User: A phenylalanine lies among the helices of the binding site on my target, an HTH luxR-type domain-containing protein from Streptomyces. I have an 80-residue minibinder for it.

Target: MAHPSPEPGAHDGDGAQRGEVLVLLLRVIDGLAALERAHEQVVHELRRLHPAIERDGEAVGEQVGGGFTDWCRASGLTERESLTLAALLTGATNRKIGRDLGVTERTVKNTLRSVYVKLGVSGRSEAISRTMAHMVGRRIVP

Starting binder: MSLEEMVRKLREKGAEFVMQDKNGRLRFVSLEELLRAAEEEGAIRLVIIFFADGSIAQIDASPSNPEGYEELKRLLASAD

A model of the two together, with the target as the first chain:
């Protein structure tokens, strides 16, 4: 006879009715499903562009994370701001960053202030911590 | 970080590079762009590498550090 099967409105990889989870959880699940669909779309596009990717899971994991530049883009950083953050992560002082970018130390401070606002952090230490945590936490599969 | 460790991490694909050219300008570059720039001694001052595992390395390849330039070339040769 019929199983409890995926009916409309009953997304249930479990098979069980998750009775009370419906309204709020479905809103969350709809959001996650949209994210999953976007993820699948990215994976699908990558497979089309790079056929070897599907050969081993490492390629998919590597591309999903994207690492530093994806973090910068998702945070809304301009290229200048991204490069300034990259230099900051090497442990460089604002003075050294200024020499490396061909700008004054004051310009570096102003650029970093914009970076901090965009990352939602209050200063240098938190910017480093947040970025490093993201870089490490984006590891998808060992 | 040793050269051997960097070589191992680069095999994991997905590394990202920032290069500082001889004029002091930083920019994001592909591995291919970095390989081409490395053919000219003195063209690169610094390389920052963001590995797929989240670790970060930098290589001072400026003319004042010829050992670093040789290290960069060896690393890039292993990435080929």
């Amino acid at each position: 006879m019929a199983h409890p099967s995926p009916e409309p409105g009953a997304h249930d990889g479990d098979g069980a009715q998750r009775g009370e989870v419906l309204v709020l959880l479905l809103r969350v699940i709809d959001g996650l499903a949209a994210l999953e669909r976007a993820h699948e779309q990215v994976v699908h596009e990558l497979r089309r562009l790079h056929p070897a990717i599907e050969r081993d899971g490492e390629a998919v994991g590597e591309q999903v994370g994207g690492g530093f530049t994806d973090w910068c883009r998702a945070s809304g950083l301009t290229e200048r701001e991204s490069l300034t953050l990259a230099a900051l992560l090497t442990g460089a002082t604002n003075r050294k960053i200024g020499r490396d970018l061909g700008v004054t130390e004051r310009t570096v401070k102003n650029t970093l202030r914009s970076v901090y606002v965009k990352l939602g952090v209050s200063g240098r230490s938190e910017a480093i911590s947040r970025t490093m945590a993201h870089m490490v936490g984006r590891r998808i599969v060992p | 970080m040793s050269l051997e460790e960097m070589v191992r991490k680069l095999r994991e694909k997905g590394a990202e590079f920032v290069m500082q050219d001889k004029n002091g300008r930083l920019r994001f570059v592909s591995l291919e762009e970095l390989l081409r720039a490395a053919e000219e001694e003195g063209a690169i001052r610094l390389v920052i590498i963001f590995f797929a595992d989240g670790s970060i390395a930098q290589i001072d390849a400026s003319p004042s550090n010829p050992e670093g330039y040789e290290e960069l070339k060896r690393l890039l040769a292993s990435a080929d």

How do they meet?

Advisor: All structures here are computed, and each change's effect is inferred from a model's rating of the predicted interface, not from measurement. That phenylalanine, target F68, touches binder F28 and F50. Binder E16 hydrogen-bonds to its backbone and to target T69, while binder V18 and L26 rest against target L83.

User: What does E to V at binder position 12 do?

Advisor: E12, in the binder's first helix, only grazes target E62. The change is predicted to be beneficial, making this the best design so far. Valine has no steady partner, but the binder shifts: its L10 meets target I53, its Q58 hydrogen-bonds to target T90, and its K13 leaves target E62. The gain probably comes through this repositioning.

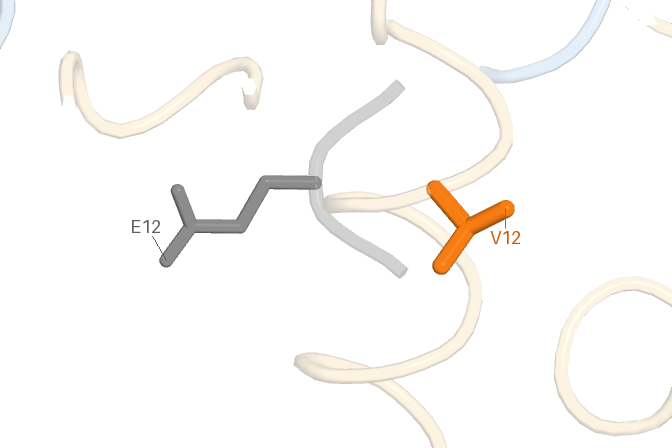
E to V at position 12, with the old binder overlaid on the new pose; old side chains are gray, new ones orange and target residues blue, though none is near enough to appear here. Only one of the repeated predictions is pictured each time, with dashes for its possible hydrogen bonds; the text counts only contacts that most of the models share.

User: And Q to N at position 20?

Advisor: Q20, on the binder's first strand, hydrogen-bonds to target D100. Computed binding goes up, and asparagine is carried forward. The shorter amide only brushes D100, while binder R25 comes to rest on target L101. That packing may outweigh the lost bond.

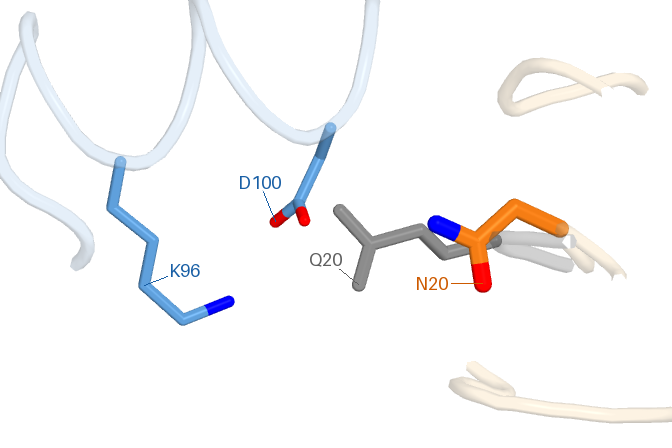
Q to N at position 20, with target K96 and D100.

User: What about L to M at position 26?

Advisor: Binder L26 sits in a loop against target D100 and L101, sharing a backbone hydrogen bond with D100. The change is predicted to be neutral, so leucine stays. Methionine touches both residues, although the pose shifts and the backbone bond and binder R25's contact with L101 disappear. Another flexible hydrophobic side chain seems an adequate substitute.

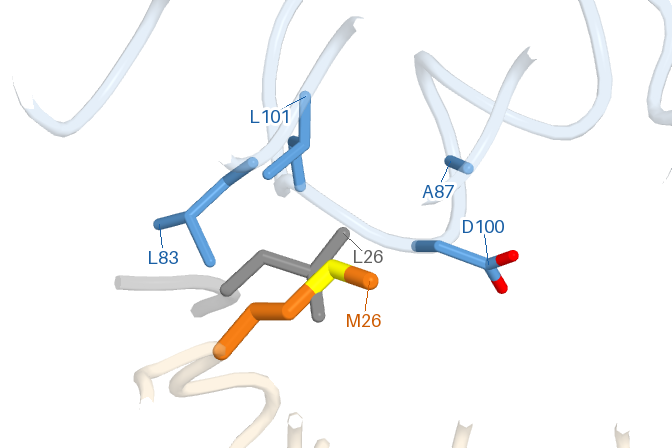
L to M at position 26, with target L83, A87, D100 and L101.

User: How does F to M at position 50 fare?

Advisor: F50, on the binder's second strand, nestles against target F68, A86, L89 and M135. Methionine is disfavored by the calculation and is not kept. It loses L89, and in the shifted pose binder L46 meets target D100 while binder R25 leaves target L101. A thin chain probably fills this hydrophobic patch less well than a ring.

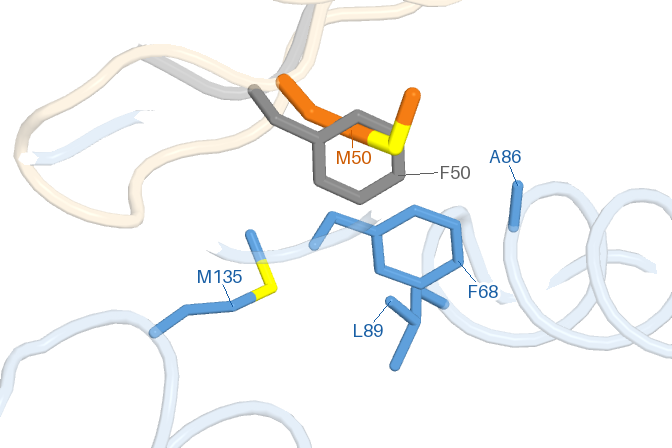
F to M at position 50, with target F68, A86, L89 and M135.

User: And F to W at position 50?

Advisor: This replaces the same phenylalanine in the patch around target F68 and M135. Computed binding goes down sharply, so F50 remains. No reliable placement of the binder emerges, leaving no new contacts to inspect, but the double ring may be too bulky for the space.

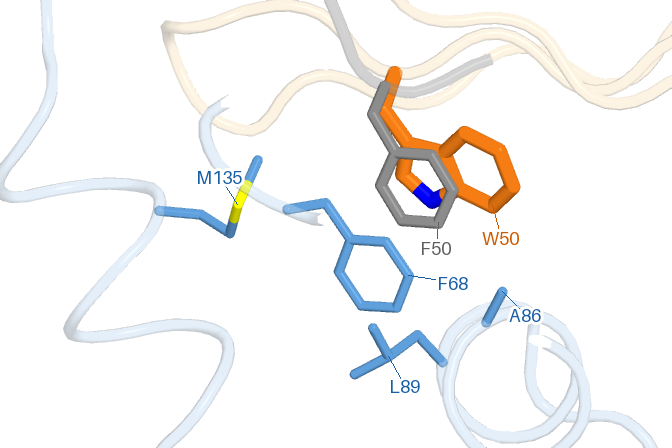
F to W at position 50, overlaid on the earlier pose, with target F68, A86, L89 and M135.

User: What happens with L to Y at position 10?

Advisor: L10, in the binder's first helix, leans on target I53. The calculation rates the design about level with the best design so far, which stands. Tyrosine finds no lasting contact, suggesting that the packing against I53 contributes little by itself.

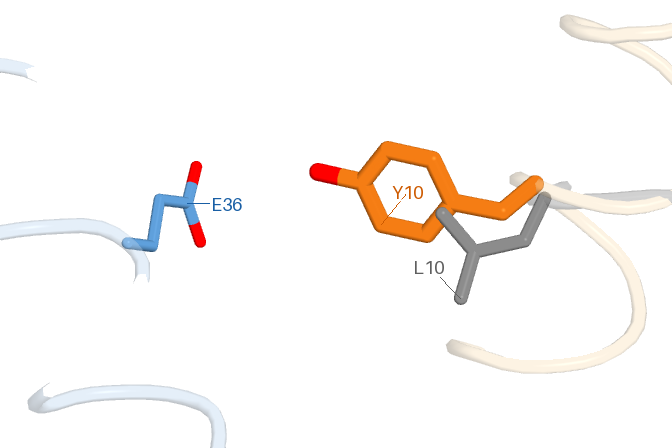
L to Y at position 10, with the old binder overlaid on the new pose and target E36 drawn.

User: What about G to D at position 54?

Advisor: G54, on the binder's third strand, lightly touches target M132 and M135. The change is predicted to be strongly deleterious and is dropped. The model cannot place the binder with confidence. Plausibly, a charged side chain fits poorly where glycine lets the backbone approach a hydrophobic surface.

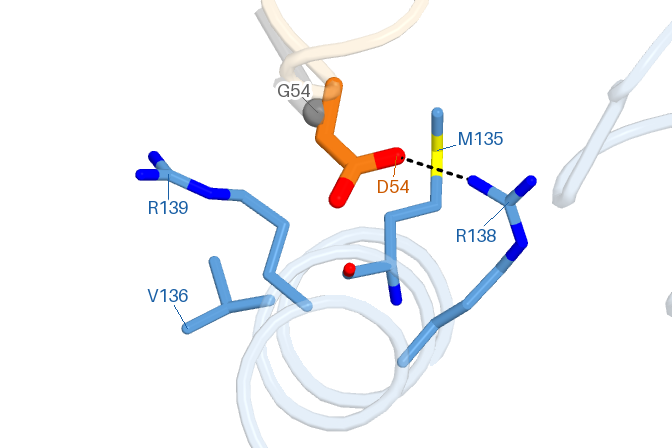
G to D at position 54, with target M135, V136, R138 and R139.

User: And Q to H at position 58?

Advisor: Q58, also on the third strand, touches target T90 and hydrogen-bonds to it. Histidine is strongly favored by the calculation and joins V12 and N20 in the best design so far. It lies against T90 without the hydrogen bond. Binder N20 now bonds to target D100 and binder I48 reaches target A86, while binder I56 leaves target L89. The ring may seat the sheet better, though these contacts don't fully explain so large a gain.

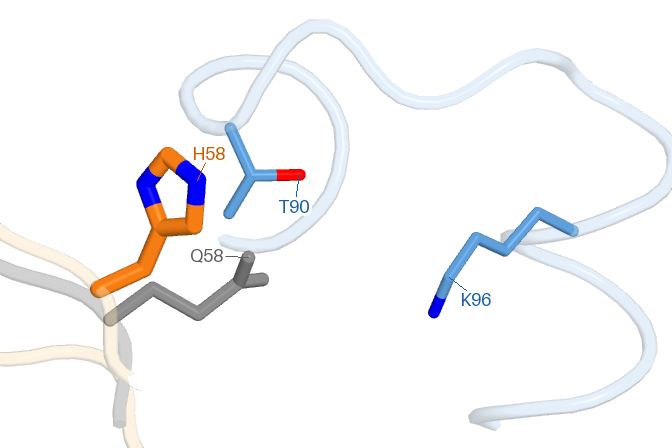
Q to H at position 58, with target T90 and K96.

User: What does V to R at position 12 do?

Advisor: Binder V12 has no steady contact with the target. With arginine, computed binding goes down steeply, so valine stays. Arginine finds no partner either, but the binder shifts, separating its L10 from target I53 and bringing its D53 near the likewise negative target E36. Since valine also outperforms glutamate, a compact, uncharged residue may help indirectly by influencing the pose.

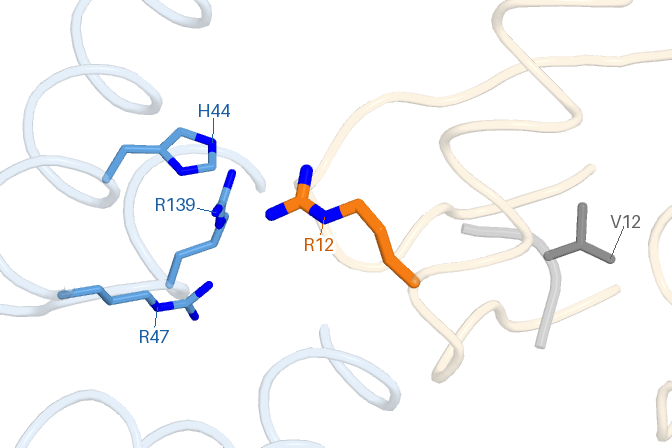
V to R at position 12, with the old binder overlaid on the new pose and target H44, R47 and R139 drawn.

User: How about K to G at position 13?

Advisor: Binder K13 just skims target G61 and V64. Glycine is strongly disfavored by the calculation, and lysine is retained. The new residue makes no stable contact, and the binder adopts a different pose. Glycine tends to destabilize helices, which may matter more here than losing such light contacts.

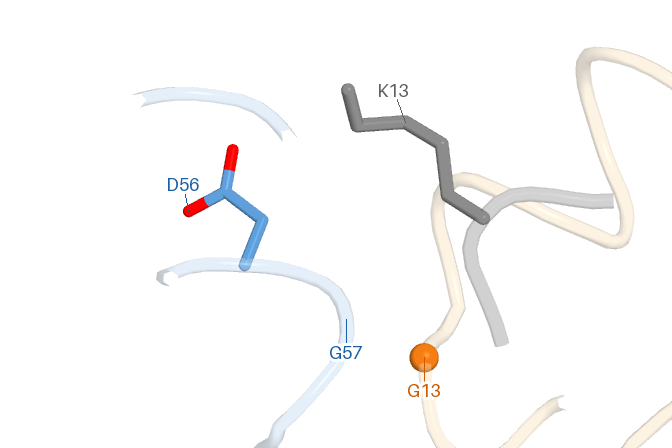
K to G at position 13, with the old binder overlaid on the new pose and target D56 and G57 drawn.

User: And L to H at position 26?

Advisor: Binder L26 still rests on target D100 and L101, with its backbone bond to D100. Histidine is predicted to be highly deleterious and is not adopted. The binder's placement becomes uncertain. A rigid, polar ring probably cannot supply the hydrophobic packing that leucine and methionine offer.

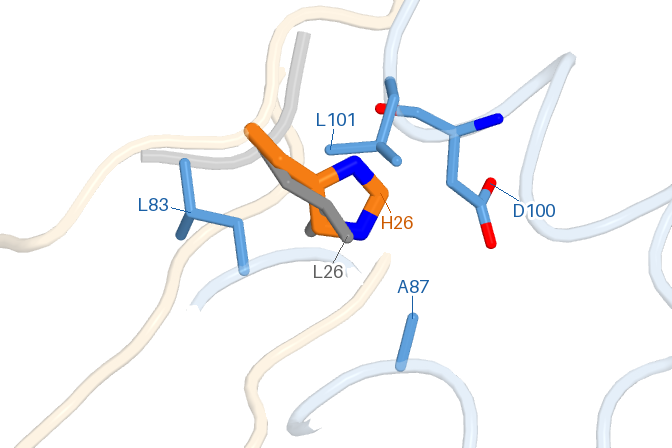
L to H at position 26, overlaid on the earlier pose, with target L83, A87, D100 and L101.

User: What about L to Q at position 26?

Advisor: The starting point is again leucine against target D100 and L101. Computed binding falls far below that of the best design so far, which keeps L26. Glutamine still touches L101 but loses both the packing and the backbone bond with D100, although binder N20 gains a bond to that residue's backbone. Methionine is similar in size and tolerated, so polarity is the likely problem.

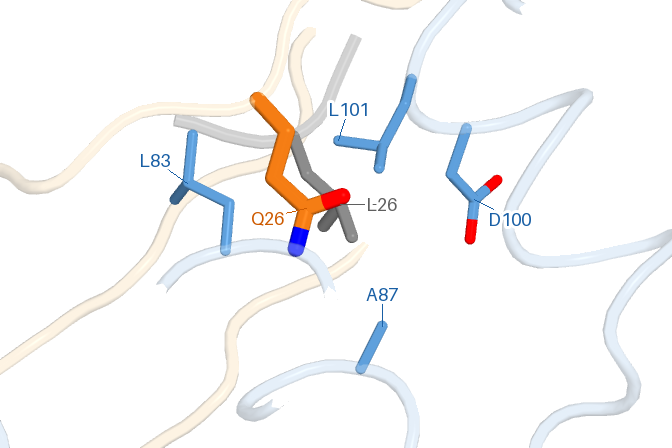
L to Q at position 26, with target L83, A87, D100 and L101.

User: How does G to L at position 54 fare?

Advisor: In the best design so far, binder G54 grazes target M135 and V136. The calculation strongly disfavors leucine, so glycine stays. No dependable pose is found. Because a hydrophobic residue fares badly here as aspartate does, charge alone seems an unlikely explanation, and room may be limiting.

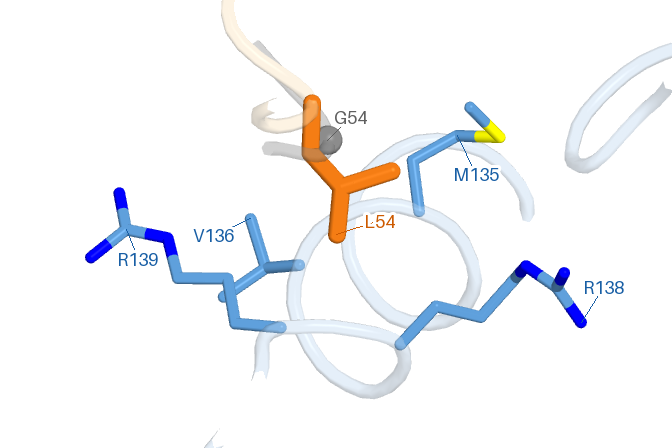
G to L at position 54, overlaid on the earlier pose, with target M135, V136, R138 and R139.

User: And N to E at position 20?

Advisor: Binder N20 hydrogen-bonds to target D100. The change is predicted to be deleterious by a wide margin, and asparagine remains. Glutamate forms a salt bridge with target K96 but also puts its negative charge beside D100. That repulsion, together with the loss of an amide hydrogen-bond donor, probably costs more than the bridge provides.

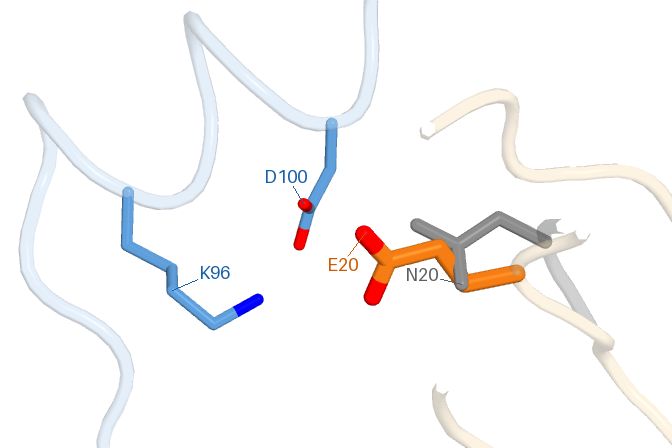
N to E at position 20, with target K96 and D100.

User: What does F to A at position 28 do?

Advisor: F28, in a binder loop, presses against target F68, E79, S82 and L83. Computed binding goes down greatly, so phenylalanine is kept. The model offers no trustworthy arrangement of the complex. A methyl group presumably leaves bare much of the surface that the ring covers.

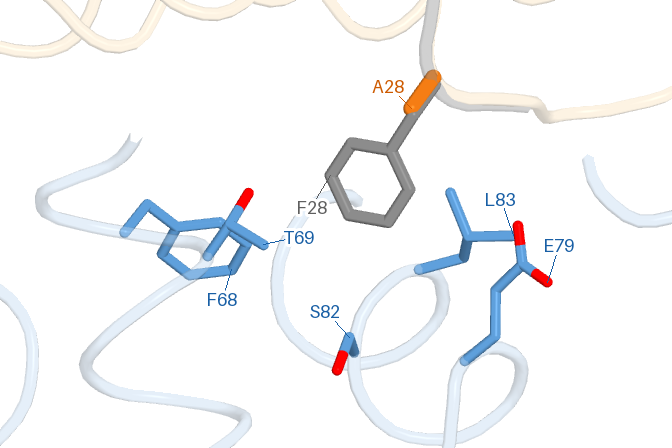
F to A at position 28, overlaid on the earlier pose, with target F68, T69, E79, S82 and L83.

User: What about G to A at position 54?

Advisor: Binder G54 again sits at the edge of target M135 and V136. Alanine is heavily disfavored by the calculation and is discarded. It packs against both residues, but the pose shifts, with binder I56 meeting target L89 and binder L10 leaving target I53. Taken with aspartate and leucine, this suggests that any side chain disturbs the fit, or that the backbone needs a shape that glycine adopts most easily.

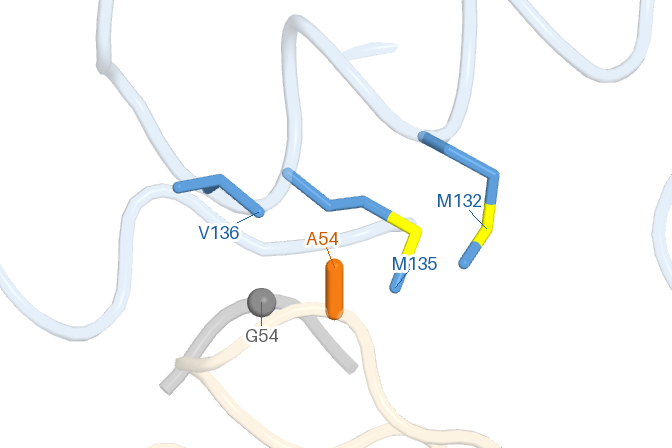
G to A at position 54, with the old binder overlaid on the new pose and target M132, M135 and V136 drawn.

User: Which design is best overall?

Advisor: It is the one combining E to V at position 12, Q to N at position 20 and Q to H at position 58. Its computed binding is far better than the starting binder's, and its interface is predicted with confidence.

Final binder: MSLEEMVRKLRVKGAEFVMNDKNGRLRFVSLEELLRAAEEEGAIRLVIIFFADGSIAHIDASPSNPEGYEELKRLLASAD

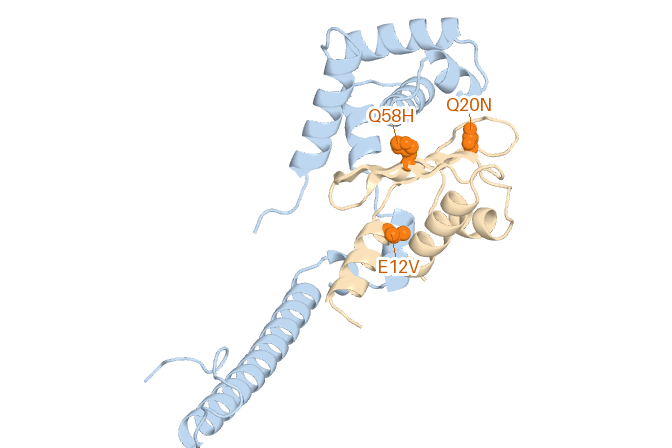
The whole final complex, with the target pale blue, the binder pale orange and the side chains that differ from the start as orange spheres.

User: What does this target want from a binder?

Advisor: The predictions favor phenylalanines at binder positions 28 and 50, both against target F68, and a flexible hydrophobic residue, leucine or methionine, at position 26 beside target L101. Around these they favor asparagine at position 20 facing target D100, histidine at 58 against target T90, and glycine at 54 near target M135. In the first helix, they prefer valine to either charged alternative at position 12, and lysine to glycine at 13. Binder E16 hydrogen-bonds to the target backbone from G66 to T69, though no change tests its importance.

The calculation disfavors shrinking F28 to alanine, exchanging F50 for a thinner or bulkier residue, placing polar side chains at position 26, putting negative charge beside target D100, and adding even a small side chain at position 54.